# Shaping a minibinder against a RelE family toxin

The target is a RelE family toxin from a type II toxin-antitoxin system in Desulfovibrionaceae.

Target sequence: MYTIEFTPNARRQLKKAPKDMAVRILAALKQLAEAPYQNTNVKKLVGSDFYRLRVADWRVIYDIYDDKLVITVLEMGHRKEVYR

Starting binder, a helical design of 94 residues: HEEVLRRMERAIEENRESVMEEAVRNYLESREDDDPDPLDDQIMVANIRLRARAAAAFAESGNTDPELFEALMEELEPVFEAFKKRVAAALRAQ

Backbone model:
Amino acid sequence: MYTIEFTPNARRQLKKAPKDMAVRILAALKQLAEAPYQNTNVKKLVGSDFYRLRVADWRVIYDIYDDKLVITVLEMGHRKEVYR
Amino acid sequence: HEEVLRRMERAIEENRESVMEEAVRNYLESREDDDPDPLDDQIMVANIRLRARAAAAFAESGNTDPELFEALMEELEPVFEAFKKRVAAALRAQ
Repeated sequence: MYTIEFTPNARRQLKKAPKDMAVRILAALKQLAEAPYQNTNVKKLVGSDFYRLRVADWRVIYDIYDDKLVITVLEMGHRKEVYR
Repeated sequence: HEEVLRRMERAIEENRESVMEEAVRNYLESREDDDPDPLDDQIMVANIRLRARAAAAFAESGNTDPELFEALMEELEPVFEAFKKRVAAALRAQ
């Protein structure tokens, strides 16, 4: 079972998320830690070693360190219409 | 504190273009995989990369104070938000 860690940036973003979304994101990350390579909401991102976990309209970008059994959450955010 | 912030700002300035170029390249490649939302993913990756360059500049200043780091990164948040918008515009132009 992997340990979930957050960068300061990701921690800040989690604190700013609506409370109901923060709960859902944490639950999804717990499921990810139990089976990181068997999740259908995950995609390995092109051009990087990062992965993306989709939780409703939110994206969670993370790294996996299999040697340490650590998942490091790098960033999360709502899919904003202003970007598109 | 202002000298460290200045170094972080310089790192952002010096790396903005290369991070943008990587984002465009990765977006074009990911678009061929029928991903419905590659634009948002690549904007976030670009942001992570530019923030990493600012973090490296903080570390190179010899400072290890995590509270100062967080305060300076928060001060730079408008710069990172503006960068994400520029990345989004560049990707949409593809």

The target's site has a hydrophobic patch (F50, I61, L74, M76) beside acidic E75. Around it lie basic residues (R12, K43, R52, R59, R79) and loops carrying V46 and Y83. All structures and binding effects here come from modeling, and none has been tested experimentally.

Each step makes replacements in the reference, the best binder so far, and they carry forward only if it improves. Residues belong to the binder unless labelled as the target's.

## Step 1

Q: Loop residue D35 pairs with target K43, M44 in helix 2 lies against target R59, I61, E75 and M76, and K84 in helix 3 touches target Y83. Which way do D35E, M44L and K84D move affinity?

A: Downward, the model predicts. E35 and D84 keep those partners, but L44 loses target M76, and N47's hydrogen bond to target E75 disappears. No single replacement can be blamed.

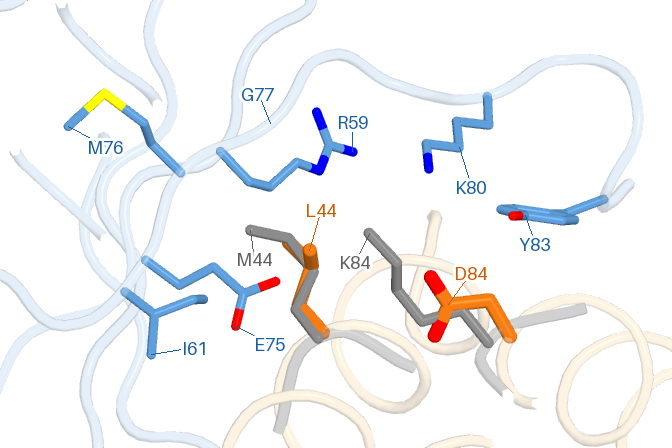
M44L and K84D near target I61, M76 and Y83, with old side chains gray, new ones orange and target residues blue. Here and below, any dashes link polar atoms that lie close in one sampled model; a bond that most other predictions lack is treated as absent in the text.

## Step 2

Q: M44 covers target I61, while R51, also in helix 2, hydrogen-bonds to target N9. Do M44E and R51L improve, impair or maintain binding?

A: They likely impair it severely, and no reliable bound structure emerges. Burying a charge against the hydrophobic patch is a plausible cause, though losing R51 may contribute.

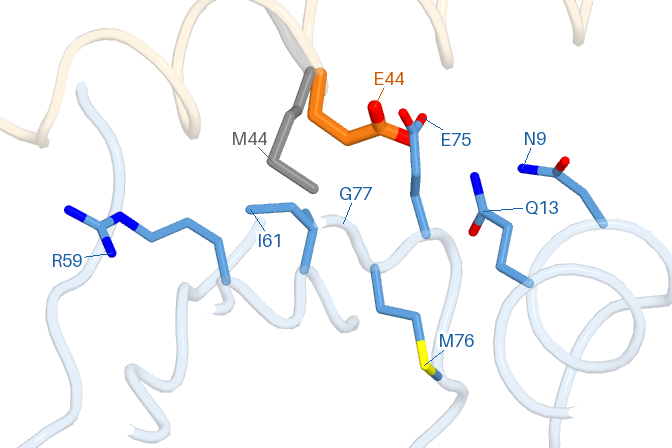
M44E laid onto the earlier pose, near target R59, I61 and E75.

## Step 3

Q: S30 in helix 1 touches target V46, and I48 in helix 2 nestles among target F50, I61, L74 and E75. How does binding shift, if at all, with S30D and I48M?

A: It is predicted to weaken. M48 keeps the same neighbors, while D30 takes over target K43 from D35. That trade, or methionine's greater flexibility, may be costly.

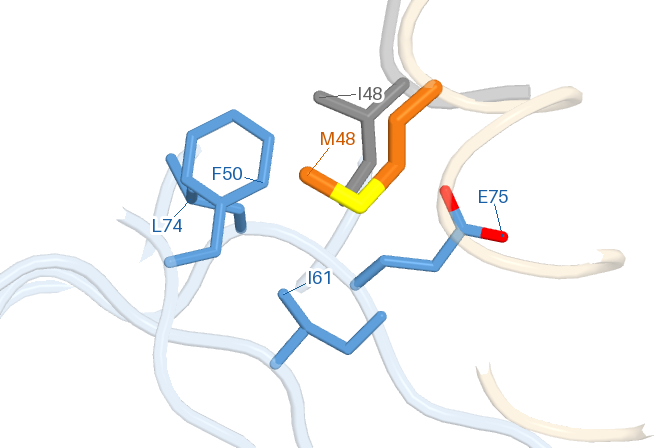
I48M among target F50, I61, L74 and E75.

## Step 4

Q: N26 in helix 1 grazes target V46 and G47, and R92 in helix 3 hydrogen-bonds to the backbone of target Y83 and R84. Do N26H and R92M improve recognition?

A: No, predicted recognition is about the same. H26 meets target G47, and M92 touches target Y83 without the hydrogen bonds, suggesting they add little.

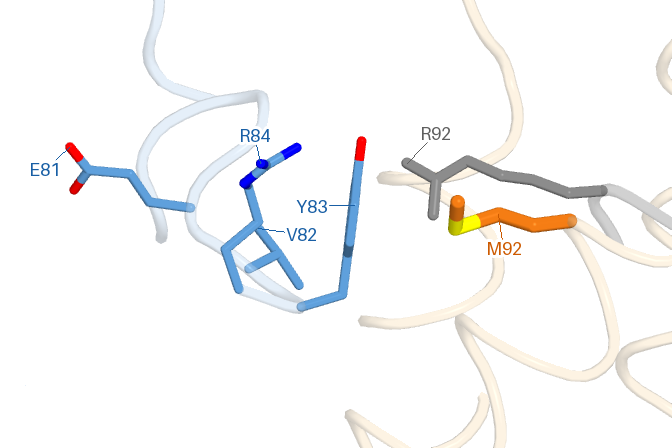
R92M beside target Y83 and R84.

## Step 5

Q: In helix 3, E70 touches target P8 and pairs with target R11, while E77 brushes target R12. Where do E70D and E77Q send affinity?

A: Likely in neither direction. The shorter D70 loses its salt bridge, and Q77 hydrogen-bonds to target R12, perhaps compensating.

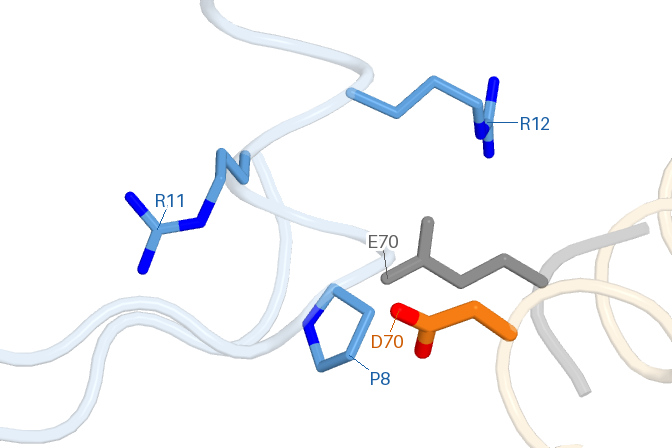
E70D near target P8, R11 and R12.

## Step 6

Q: N26 skims target V46 and G47, and D40 in helix 2 forms a salt bridge with target R79. Do N26D and D40E help binding, hurt it or leave it alone?

A: They likely help, and both join the reference. D26 settles against target V46 and G47. E40 loses the salt bridge but still touches target R79 and, along with I43, reaches target V82. A closer fit to both loops may explain the gain.

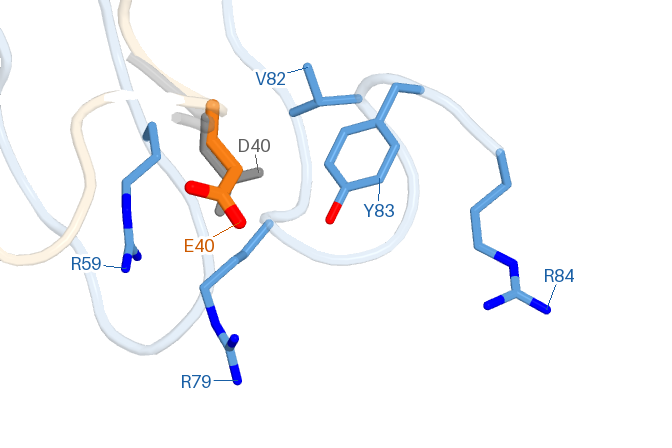
D40E near target R79, V82 and Y83.

## Step 7

Q: I43 in helix 2 rests against target V82 and Y83, M44 spans the patch, and E70 touches target P8. What happens to binding with I43M, M44I and E70D?

A: It falls sharply in the prediction. D70 keeps its contact, but M43 retains only target V82, and I44 only target I61. Isoleucine branches close to the backbone, which may suit position 44 poorly.

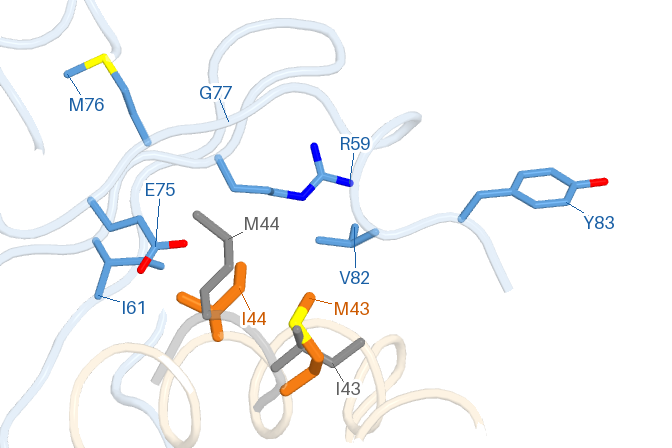
M44I and I43M near target I61, V82 and Y83.

## Step 8

Q: Loop residue D37 pairs with target R54 and R59, and E70 touches target P8. Is the target better recognized with D37Q and E70V?

A: No, modeled recognition holds steady. V70 only grazes target P8. Q37 meets target L45 and hydrogen-bonds to the backbone of target V46, possibly offsetting the lost salt bridges.

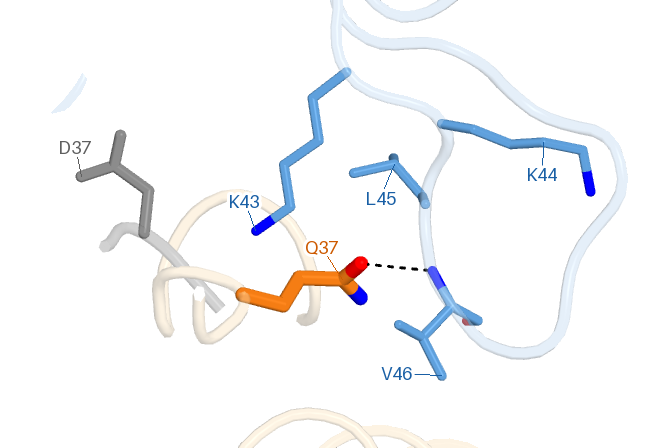
D37Q near target L45 and V46, with the old binder laid onto the new pose.

## Step 9

Q: M44 spans the patch, A52 in helix 2 has no steady partner, and E77 now pairs with target R12. In which direction do M44L, A52R and E77D push affinity?

A: Neither, as affinity is likely unchanged. D77 keeps its pairing, L44 loses target R59 and M76, and the new arginine touches target F50 and pairs with target D63. Gains and losses may cancel.

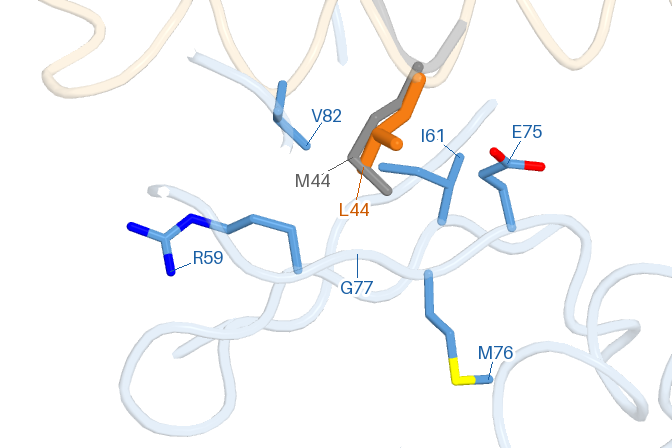
M44L near target I61, E75 and V82.

## Step 10

Q: E70 touches target P8, and E77 pairs with target R12. Do E70D and E77D strengthen, weaken or preserve binding?

A: They likely preserve it. Both shorter acids keep their partners, so length seems to matter little here.

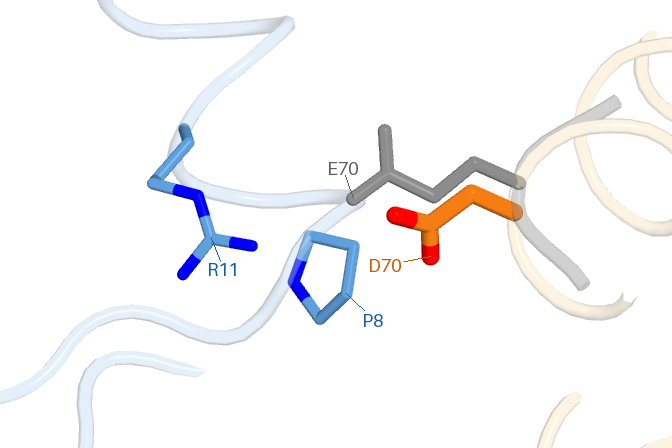
E70D beside target P8 and R11.

## Step 11

Q: In helix 2, D41 touches target L45 and pairs with target R52, while Q42 brushes target V46. How does binding respond to D41S and Q42Y?

A: It is expected to drop. Both new side chains make only glancing contact. Serine is uncharged, so the lost salt bridge to target R52 is a likely cause.

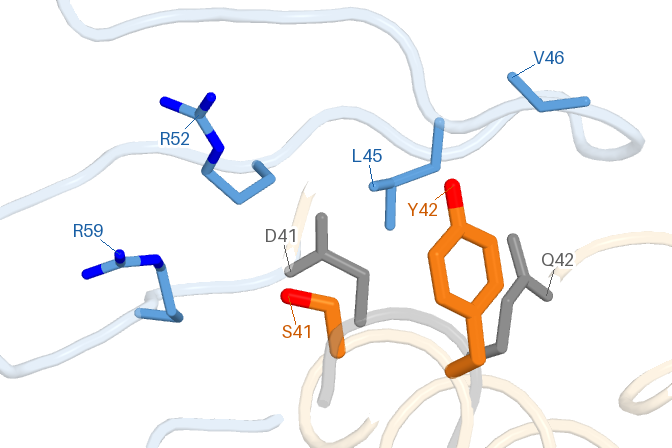
D41S and Q42Y near target L45, V46 and R52.

## Step 12

Q: Q42 lightly contacts target V46, as K84 does target E75, V82 and Y83. Do Q42H and K84D sharpen recognition?

A: No, predicted recognition worsens. Neither new residue finds a steady partner, and the bonds from D41 to target R52 and N47 to target E75 disappear. Target E75 may also repel an acid at position 84.

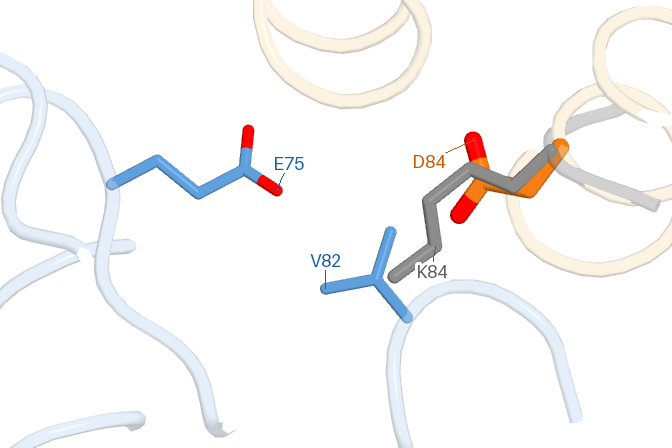
K84D near target E75 and V82.

## Step 13

Q: L39 in helix 2 touches target Y83, E70 touches target P8, and K84 makes only light contact. Which way does affinity go with L39F, E70V and K84A?

A: Likely neither way. F39 and V70 keep those partners, A84 has none, and R51 replaces N47 at target E75. Position 84 seems to tolerate a neutral residue better than an acid.

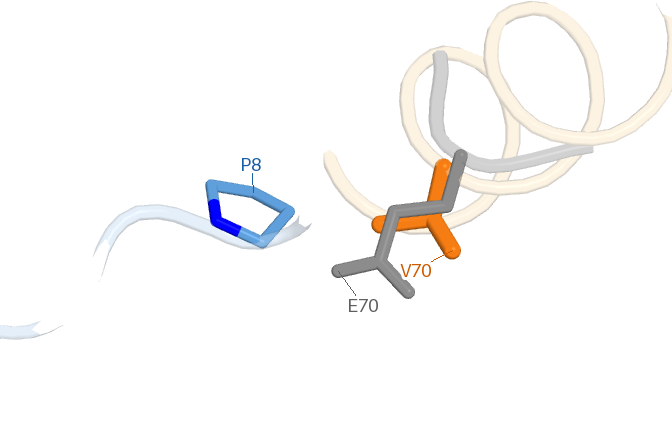
E70V beside target P8.

## Step 14

Q: M44 covers the patch, and R49 in helix 2 hydrogen-bonds to the backbone of target G47. Is binding improved, impaired or maintained by M44S and R49I?

A: Likely impaired, and badly, with no dependable bound structure. Serine is probably too small and polar for the patch, although isoleucine also cannot make R49's hydrogen bond.

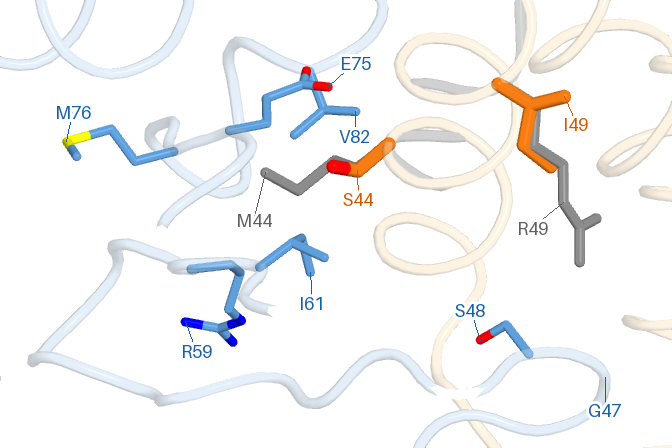
M44S and R49I laid onto the earlier pose, near target G47, I61 and M76.

## Step 15

Q: D37 pairs with target R54 and R59, and A88 in helix 3 sits against target Y83. Does binding shift with D37A and A88R?

A: It shifts downward in the model, and the binder changes position. A37 touches target K43, while R88 has no steady contact. Alanine cannot replace the salt bridges, and arginine may be too bulky at position 88.

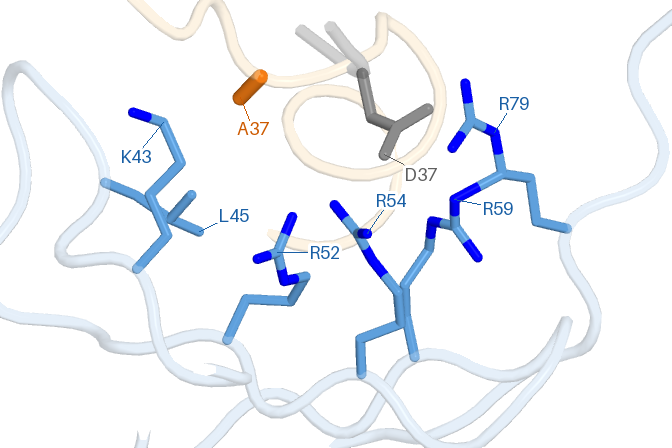
D37A near target K43, R54 and R59.

## Step 16

Q: D37 pairs with target R54 and R59, and E40 lies along target R79 and V82. Do D37L and E40M confer better recognition?

A: No, predicted recognition is far worse. L37 meets target K43 and L45, and M40 meets target G77 and Y83. These contacts probably cannot repay the removal of two acids facing an arginine-rich surface.

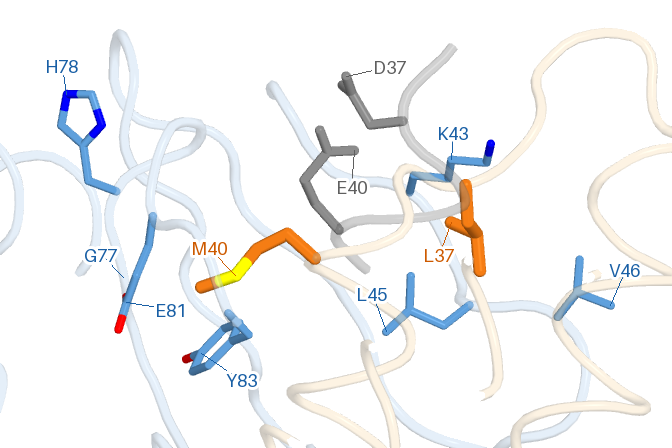
E40M and D37L near target K43, L45, G77 and Y83.

## Step 17

Q: Q42 brushes target V46, M44 spans the patch, and E77 pairs with target R12. Where do Q42Y, M44L and E77D take affinity?

A: Likely upward, and all three enter the reference. Y42 lies against target L45 and V46, hydrogen-bonding to the latter's backbone. L44 covers the patch and reaches target G77, and D77 keeps its pairing. Since M44L and E77D appeared in step 9 without a gain, tyrosine is a plausible contributor, perhaps needing the D41 that step 11 removed.

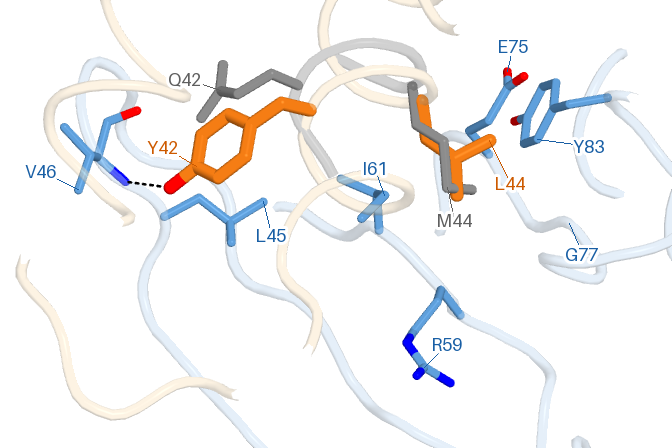
M44L and Q42Y near target L45, V46, I61 and G77.

## Step 18

Q: N47 in helix 2 touches and hydrogen-bonds to target E75, and K85 in helix 3 grazes target Y83. Do N47S and K85R raise, lower or maintain binding?

A: They likely raise it, and both are kept. S47 retains the hydrogen bond, while R85 makes only faint contact. R51 gains a salt bridge to target E75, perhaps given room by the smaller serine, and E40 hydrogen-bonds to target Y83.

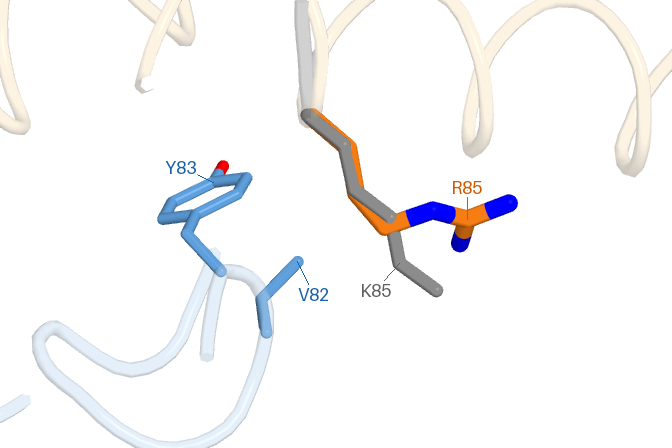
K85R near target V82 and Y83.

## Step 19

Q: Neither E32 in helix 1 nor A82 in helix 3 steadily contacts the target. Does recognition improve with E32R and A82E?

A: No, it is predicted to stay about the same, probably because both positions remain outside the interface.

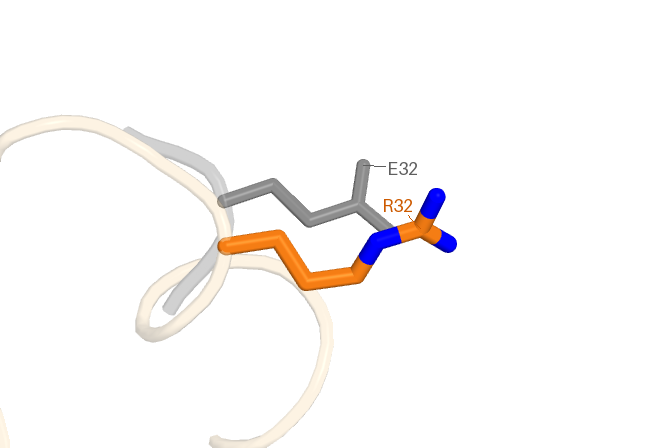
E32R, with no target residue close enough to draw.

## What this target wants

The best design is the reference from step 18, carrying N26D, D40E, Q42Y, M44L, N47S, E77D and K85R. It is predicted to bind far better than the start, with a confidently modeled interface.

Final sequence: HEEVLRRMERAIEENRESVMEEAVRDYLESREDDDPDPLEDYILVASIRLRARAAAAFAESGNTDPELFEALMEELDPVFEAFKRRVAAALRAQ

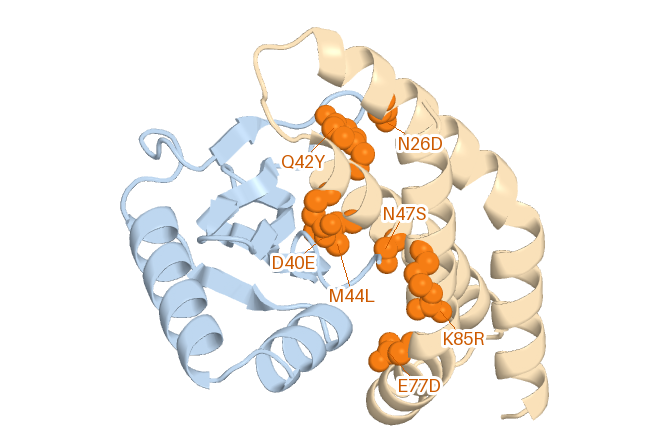
The final complex, with the target pale blue, the binder pale orange and side chains that differ from the start as orange spheres.

The predictions favor an interface carried by helix 2, with leucine or methionine at position 44 joining V45 and I48 over the target's hydrophobic patch. Around that core, they favor acids at 37, 40 and 41 facing the target's arginines, though glutamine is tolerated at 37. D26 and Y42 suit the target's V46 loop, while S47 and R51 give target E75 polar partners. Positions 70 and 77 are more forgiving.

Designs fare worse in the models with glutamate, serine or isoleucine at 44, serine at 41, nonpolar residues at 37 and 40, aspartate at 84, or arginine at 88. Every replacement comes with others, so these preferences are inferred from combinations.